Engineer: A binder must displace water from both greasy side chains and polar strand backbone to occupy this site on an RNA-binding protein from Bacillota. How does our nanobody approach that?

The target is: MCEANAYLLKNEKEELLMERVDRVVPQNGEIYLESIWGQRKTIAARIKELNLVDHRIILEPTQEGSI

The starting nanobody is: QVQLQESGGGLVQAGGSLRLSCAASERSSSINSMGWFRQGPGKEREFAAAISLIVDFTYYADSVKGRFTISRDNDKNTVYLQMNSLKPDDTAVYYCAAPERGDLLSLIMGSDDLYWGQGTQVTVSS

Modelled complex:
């Protein structure tokens, strides 16, 4: 089973973005995420950390997509 | 269909180095990441390293972190695995792999939806 929860780093805090993500496709300046239930998001972020032992994906905003 | 071809395997002394290459038959429009797995004698195939072909991202298994470096040359549709400080436990058939749509989780977790090369033998003598 290949899944993890995705978090977006905002103001040095990890905010849950999507639970049980099973597809992660980095793109230029963006990242596509899909959950096991078919939820889909494409956001302006990049992978900061993968901790798959703990089932966590940490994303950080790109400069063009930062809030 | 993508075809992956490994090269660079061989026999090396413990403490030595080898560099593996994997060439993909198609340009990266259908492949956005690639990785390496290995299968030692009597063991299950295990993940070693992955690299995105699109963004600056690499990921390593703990057993090889700090000793192996994955890199890419997009102009040649090729990824490399530089293996340093080799140990006898690194003896394995090394397989190149790629997910169909750049899915990093499928690559790192070794799902059934990966394209695989034929493998190249690395033997590390004590």
């Amino acid at each position: 089973m290949c899944e993890a929860n995705a978090y977006l780093l905002k103001n040095e805090k990890e905010e849950l973005l999507m639970e049980r993500v099973d597809r992660v496709v980095p793109q230029n300046g963006e990242i596509y995420l899909e959950s096991i239930w078919g939820q889909r998001k494409t956001i302006a972020a990049r992978i900061k950390e993968l901790n798959l032992v703990d089932h966590r994906i940490i994303l950080e905003p790109t400069q063009e997509g930062s809030i | 269909q993508v075809q992956l071809q490994e090269s660079g395997g061989g026999l090396v002394q413990a403490g030595g180095s080898l560099r593996l290459s994997c060439a993909a038959s198609e340009r990266s429009s259908s492949i956005n990441s690639m990785g390496w797995f290995r299968q030692g004698p009597g063991k299950e195939r295990e993940f070693a390293a992955a690299i995105s072909l699109i963004v600056d991202f690499t990921y390593y298994a703990d057993s090889v972190k700090g000793r192996f470096t994955i890199s890419r040359d997009n102009d040649k549709n090729t990824v490399y695995l530089q293996m340093n400080s080799l140990k006898p436990d690194d003896t394995a058939v090394y397989y190149c792999a790629a997910p169909e749509r750049g899915d990093l989780l499928s690559l790192i977790m070794g799902s059934d939806d990966l394209y695989w090369g034929q493998g190249t033998q690395v033997t590390v003598s004590s």

Analyst: Every structure and binding effect here is computed rather than measured. Numbering runs sequentially along each chain, without an antibody scheme.

In the binder's CDR3, Asp103 and Leu104 hydrogen-bond to the backbone of target Val24, while Leu105 nestles among target Val21, Asp22, Val24, Leu52 and Ile57. Binder Arg101 lies near the similarly charged target Arg23, and binder Ile108 and Met109 meet target Leu52 and Cys2, respectively. CDR2 covers target Pro26, Gln27, Ile47 and Leu50.

Engineer: What does p.Asp103Asn do in CDR3?

Analyst: It is predicted to weaken binding greatly. Binder Asp103 rests against target Arg23 and hydrogen-bonds to the Val24 backbone, whereas the variant has no reliable placement. Asparagine is similar in shape but neutral, so the loop, as it stands, may depend on attraction to that arginine.

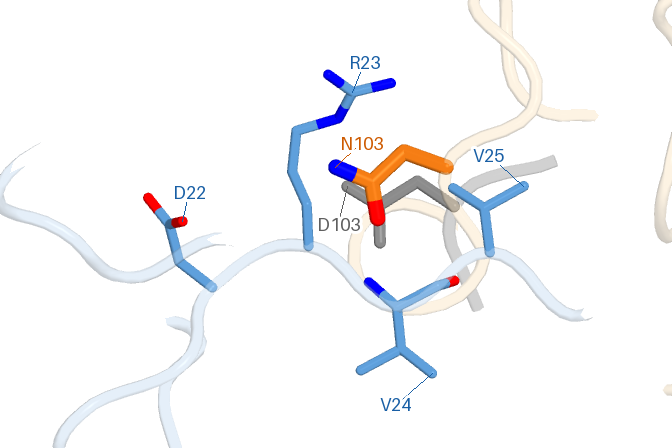
Mutation p.Asp103Asn is laid onto the earlier design's pose, with the old side chain gray, the new one orange, and target Asp22, Arg23, Val24 and Val25 blue. Dashes in these pictures mark polar contacts in a single prediction; a bond that most other predictions lack is treated as absent in the text.

Engineer: And p.Phe57Tyr, in CDR2?

Analyst: That variant is a poorer predicted binder. The binder's phenylalanine lies against target Ile47 and Leu50, and with tyrosine the arrangement becomes uncertain. The added hydroxyl may be costly to strip of water beside these hydrocarbon side chains.

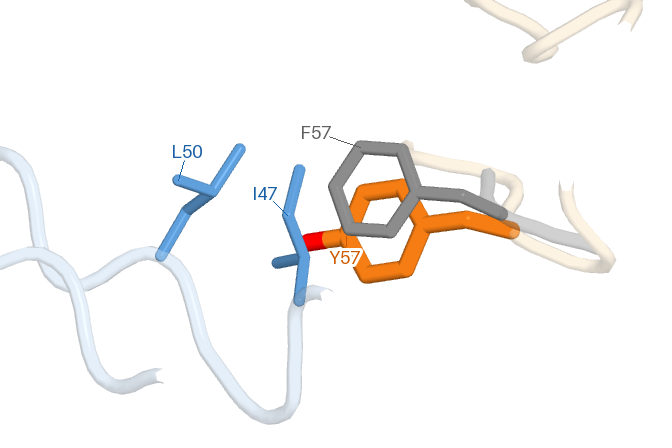
Mutation p.Phe57Tyr appears with target Ile47 and Leu50.

Engineer: What about p.Phe57Leu?

Analyst: The calculation strongly disfavors it, and no dependable complex emerges. Leucine keeps the hydrophobic character, which suggests that target Ile47 and Leu50 also need the reach or flat face of the ring.

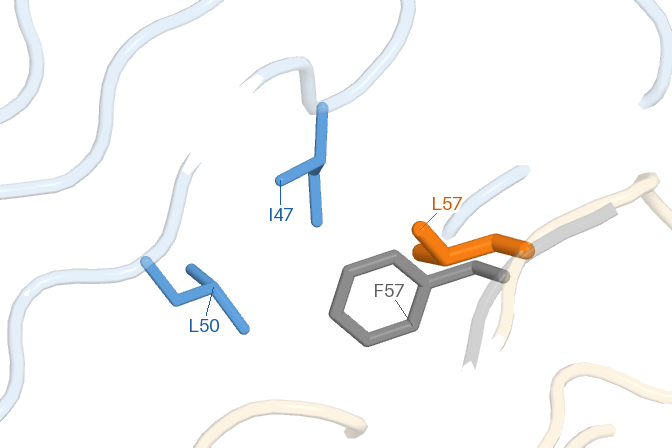
Target Ile47 and Leu50 accompany p.Phe57Leu.

Engineer: How does p.Met109Ile fare in CDR3?

Analyst: It is expected to hurt. Binder Met109 touches target Cys2, but where isoleucine would sit is unclear. Branching close to the backbone may prevent it from following methionine's long, flexible path to the target.

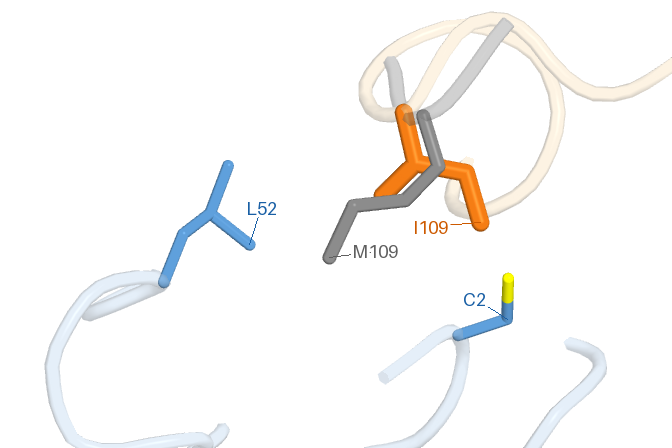
Mutation p.Met109Ile is shown with target Cys2 and Leu52.

Engineer: What happens with p.Gly102Tyr in the same loop?

Analyst: It is predicted to diminish binding. Binder Gly102 only grazes target Val24 and Val25, and the tyrosine variant cannot be placed with confidence. A large aromatic side chain may need more room than this spot beside the strand offers.

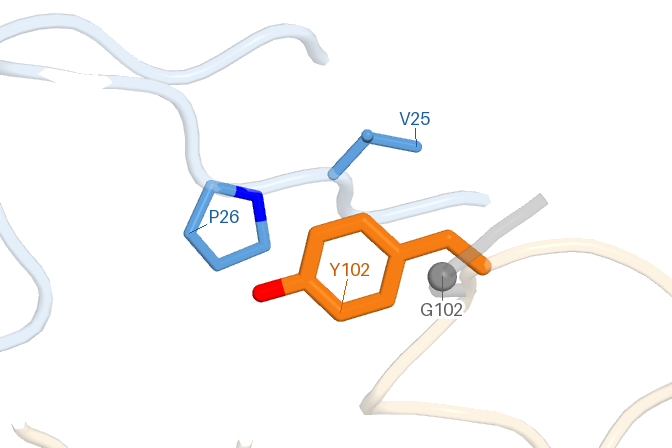
Target Val25 and Pro26 are drawn with p.Gly102Tyr.

Engineer: And next door, p.Asp103Tyr?

Analyst: This is a much poorer predicted binder. Aspartate's contacts with target Arg23 and the Val24 backbone give way to an unresolved arrangement. Tyrosine both removes the charge and adds bulk where a compact polar group fits, and either could contribute.

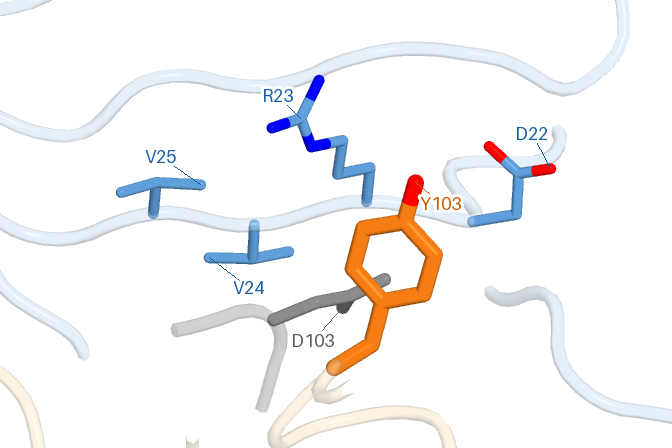
Mutation p.Asp103Tyr appears with target Asp22, Arg23, Val24 and Val25.

Engineer: Back in CDR2, what comes of p.Phe57Val?

Analyst: It is expected to hurt badly, and the variant finds no convincing position. Valine is probably too short to span target Ile47 and Leu50 as phenylalanine does.

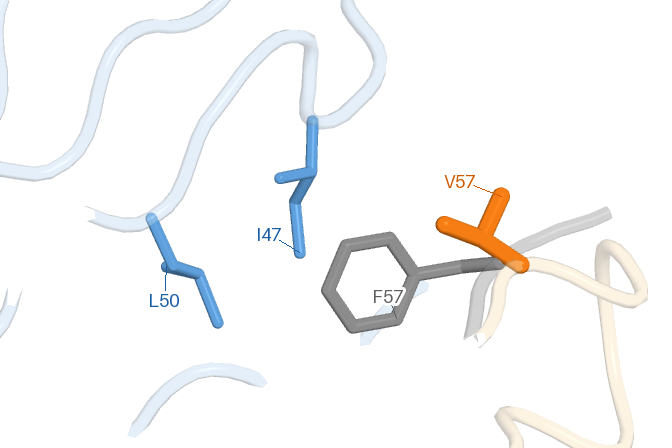
Mutation p.Phe57Val is overlaid on the earlier design's pose with target Ile47 and Leu50.

Engineer: What does p.Asn32His do in CDR1?

Analyst: Predicted binding is essentially unchanged. Asparagine and histidine each just brush target Val25, so one polar side chain seems to substitute for another at the rim. The starting design remains the running best.

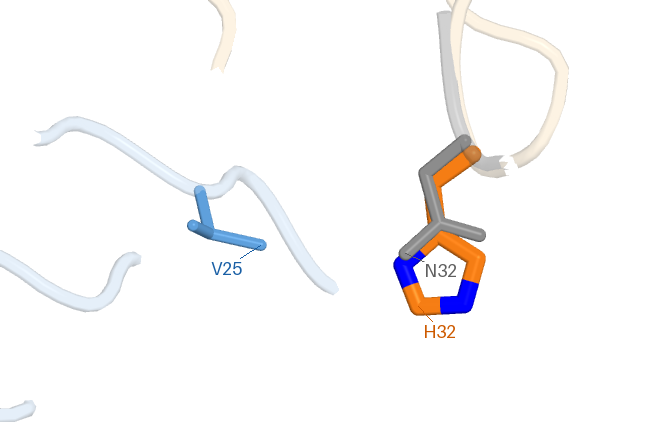
Target Val25 is shown with p.Asn32His.

Engineer: How about p.Gly102Pro in CDR3?

Analyst: It is predicted to strengthen binding greatly, and the variant becomes the running best. Where glycine skims target Val24 and Val25, binder Pro102 sits against Val25 and forms a hydrogen bond from its backbone to target Arg23. Proline lacks an amide hydrogen, so its carbonyl must be the acceptor. Its compact ring may fit where tyrosine's cannot, while restricting the loop to a shape suited to the strand.

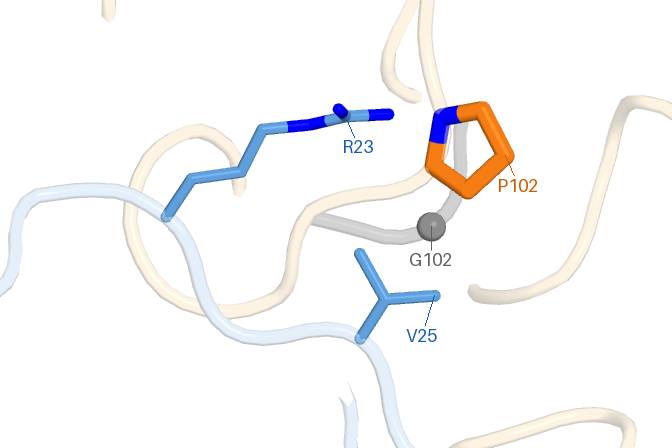
Mutation p.Gly102Pro is drawn with target Arg23 and Val25.

Engineer: With Pro102 carried forward, what does p.Phe57Ile do in CDR2?

Analyst: It is predicted to diminish binding sharply. No trustworthy arrangement replaces the ring's contact with target Ile47 and Leu50. Together with leucine and valine, this suggests that branched aliphatic groups cannot reproduce the phenyl ring's fit.

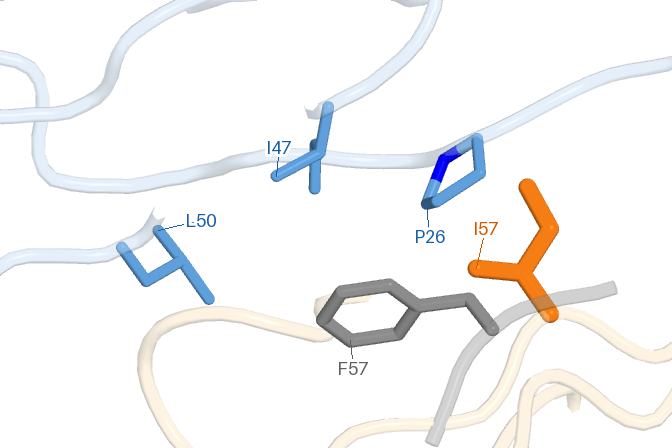
Target Pro26, Ile47 and Leu50 appear with p.Phe57Ile.

Engineer: And nearby, p.Tyr59Val?

Analyst: That is strongly disfavored by the calculation. Binder Tyr59 leans on target Leu50, whereas valine makes only glancing contact with target Leu52. Binder Phe47 gains contact with Leu52, but binder Leu105 and Met109 lose theirs. Shrinking this side chain appears to disturb the wider hydrophobic patch.

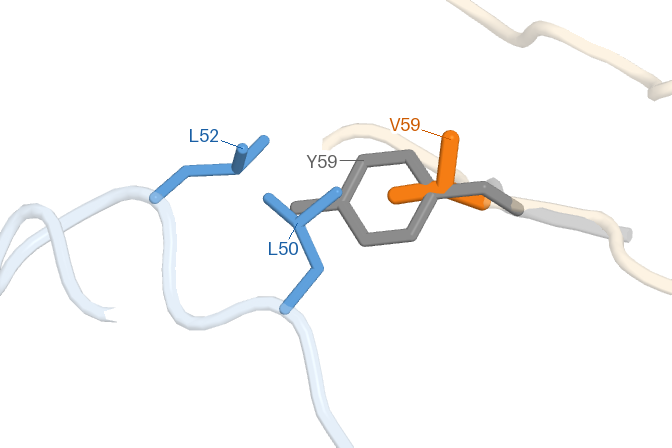
Mutation p.Tyr59Val is shown with target Leu50 and Leu52.

Engineer: What follows from p.Asn32Phe in CDR1?

Analyst: The variant is a far poorer predicted binder. Asparagine's faint contact with target Val25 does not explain this, and the new complex is too uncertain to interpret. Phenylalanine is larger and less polar than the tolerated histidine, although that variant also lacks Pro102.

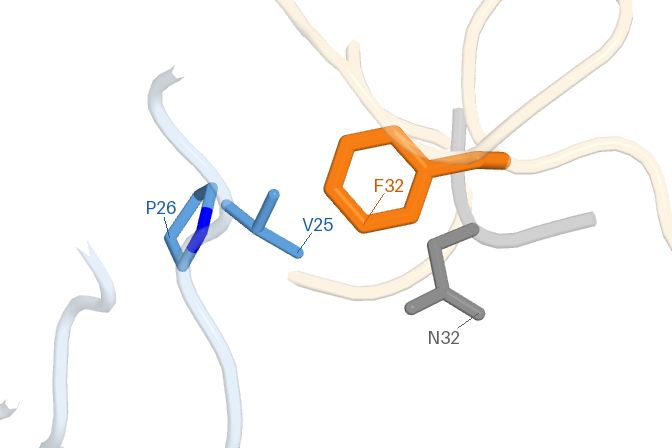
Target Val25 and Pro26 accompany p.Asn32Phe.

Engineer: How does p.Leu105Asp fare in CDR3?

Analyst: It is predicted to weaken binding severely. In the running best, binder Leu105 fits among target Val21, Asp22, Val24 and Leu52; with aspartate, no credible placement remains. The likely cost is burying a charge among nonpolar groups, close to the already negative Asp22.

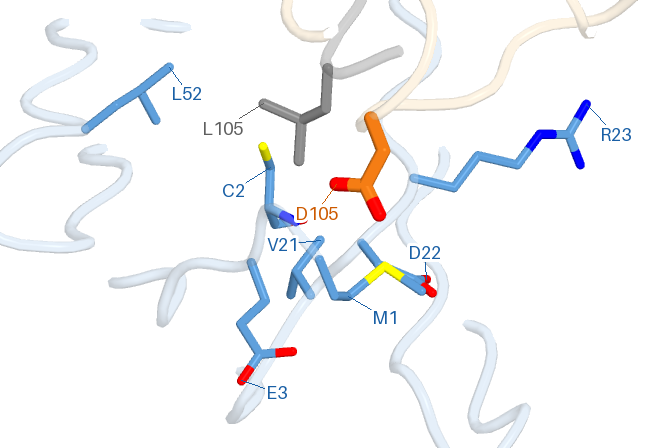
Mutation p.Leu105Asp is laid onto the earlier design's pose with target Met1, Cys2, Glu3, Val21, Asp22, Arg23 and Leu52.

Engineer: What does p.Asp103Asn do in the current running best?

Analyst: Here it is predicted to boost binding, and it joins Pro102 in the running best. Binder Asn103 keeps aspartate's contact with target Arg23 and the hydrogen bond to the Val24 backbone, and adds one to the backbone of target Asp22. Elsewhere, binder Phe57 loses contact with target Leu50.

Unlike a carboxylate, an amide can donate hydrogen bonds as well as accept them. The same mutation is strongly disfavored beside Gly102, so proline may hold the loop where that ability outweighs the lost charge. A mutation's value can reverse when its neighbor changes.

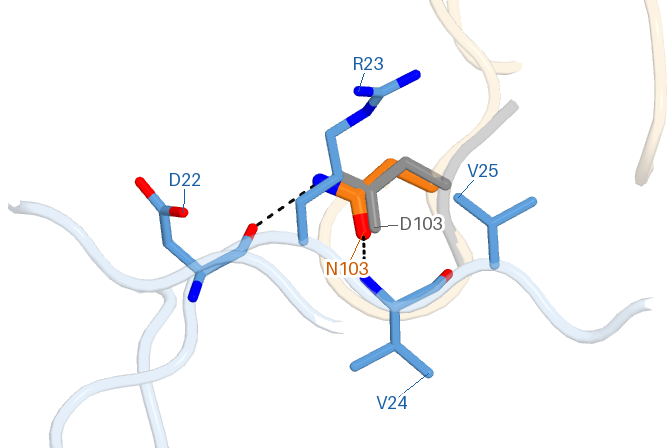
Target Asp22, Arg23, Val24 and Val25 are drawn with p.Asp103Asn.

Engineer: What about p.Glu100Arg, also in CDR3?

Analyst: The calculation is about indifferent, so the binder keeps Glu100. Neither side chain makes a lasting contact with the target, which may be why even a charge reversal matters little.

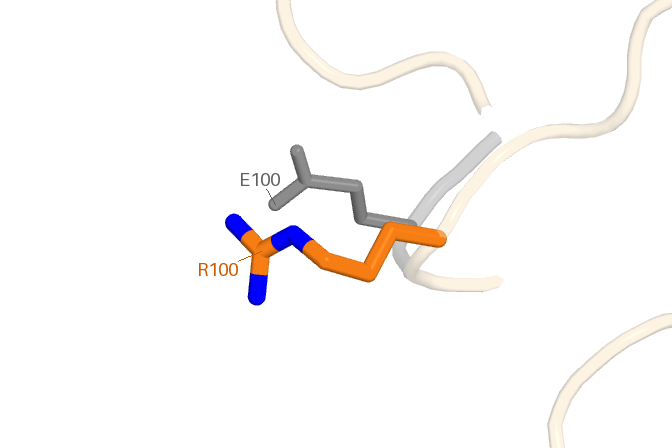
Mutation p.Glu100Arg is shown with no target residue near enough to draw.

Engineer: And p.Ile54Val in CDR2?

Analyst: Expected binding stays about level, and Ile54 is retained. Isoleucine lightly touches target Pro26 and Gln27, while valine settles more closely against Gln27. Meanwhile, binder Arg101 loses contact with target Arg23, so these small shifts may offset each other.

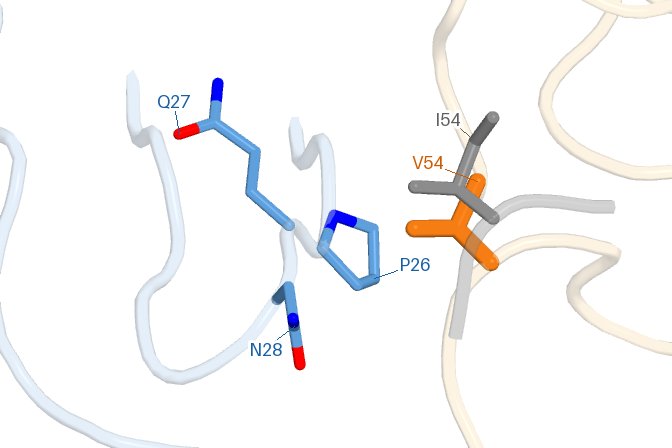
Target Pro26, Gln27 and Asn28 appear with p.Ile54Val.

Engineer: What is the effect of p.Ser106Gly in CDR3?

Analyst: It is expected to help, and this variant becomes the running best. Neither serine nor glycine steadily touches the target, so direct contacts do not explain the gain. Binder Phe57 does regain its contact with target Leu50. Glycine permits backbone angles that serine resists, and might let the loop settle with less strain.

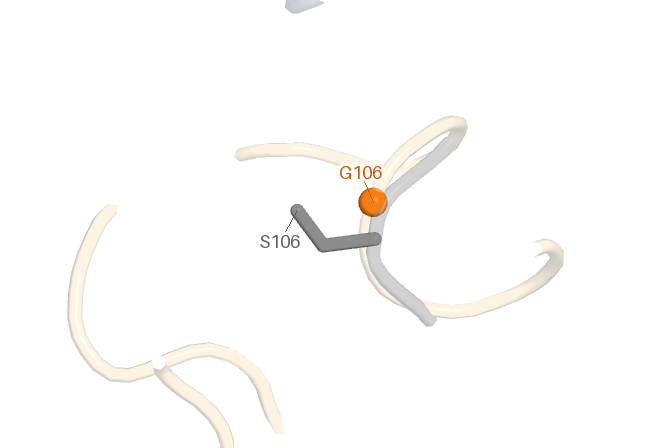
Mutation p.Ser106Gly has no target residue close enough to be drawn.

Engineer: How does p.Ile108Phe fare in that loop?

Analyst: It gives a much poorer predicted binder and is not kept. Both side chains rest on target Leu52, but in the variant binder Leu105 picks up target Leu50 and binder Val55 loses target Gln27. The larger ring may shift the nanobody enough to loosen its fit elsewhere.

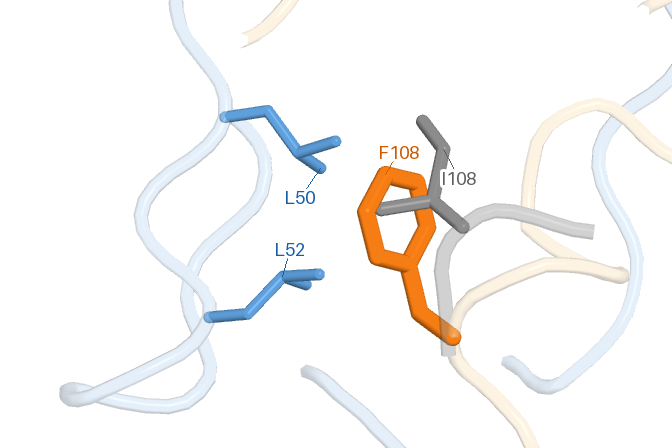
Target Leu50 and Leu52 are shown with p.Ile108Phe.

Engineer: Which design is best overall?

Analyst: The one carrying p.Gly102Pro/p.Asp103Asn/p.Ser106Gly. It is a far better predicted binder than the starting nanobody, with a confidently modelled interface.

Its sequence is: QVQLQESGGGLVQAGGSLRLSCAASERSSSINSMGWFRQGPGKEREFAAAISLIVDFTYYADSVKGRFTISRDNDKNTVYLQMNSLKPDDTAVYYCAAPERPNLLGLIMGSDDLYWGQGTQVTVSS

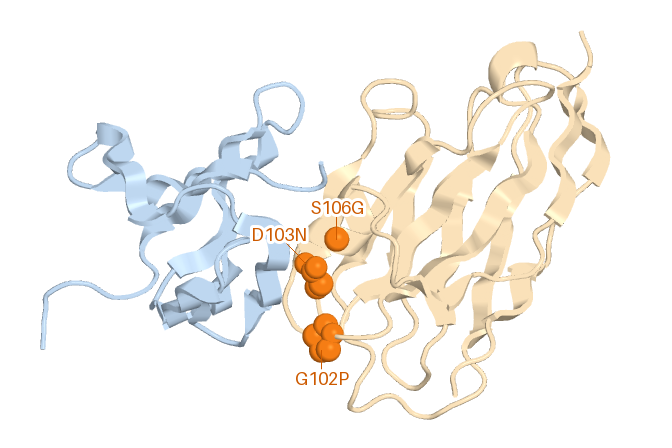
The whole final complex shows the target in pale blue, the binder in pale orange, and side chains that differ from the start as orange spheres.

Engineer: So what does this target want from a binder?

Analyst: The predictions favor a CDR3 shaped to hydrogen-bond along target Asp22 to Val24. That means proline at binder position 102, against target Val25, and a small polar side chain at 103, with asparagine preferred once proline is present. Binder Leu104 adds backbone pairing with target Val24, though no variant tests it. Glycine is favored at binder 106, apparently indirectly.

Alongside that strand, they favor closely fitted hydrophobic groups: binder Leu105 among target Val21, Val24, Leu52 and Ile57, binder Phe57 across target Ile47 and Leu50, and binder Tyr59 on Leu50. Binder Ile108 and the flexible Met109 cover target Leu52, with methionine also reaching target Cys2 and Glu3.

In the binder, they argue against an aliphatic group or added hydroxyl at 57, valine at 59, a negative charge at 105, isoleucine at 109, tyrosine at 102 or 103, and phenylalanine at 32 or 108. Histidine at 32, valine at 54 and arginine at 100 are tolerated without a clear predicted gain. At the positions that carry this interface, the predictions favor matching side-chain shape as closely as polarity.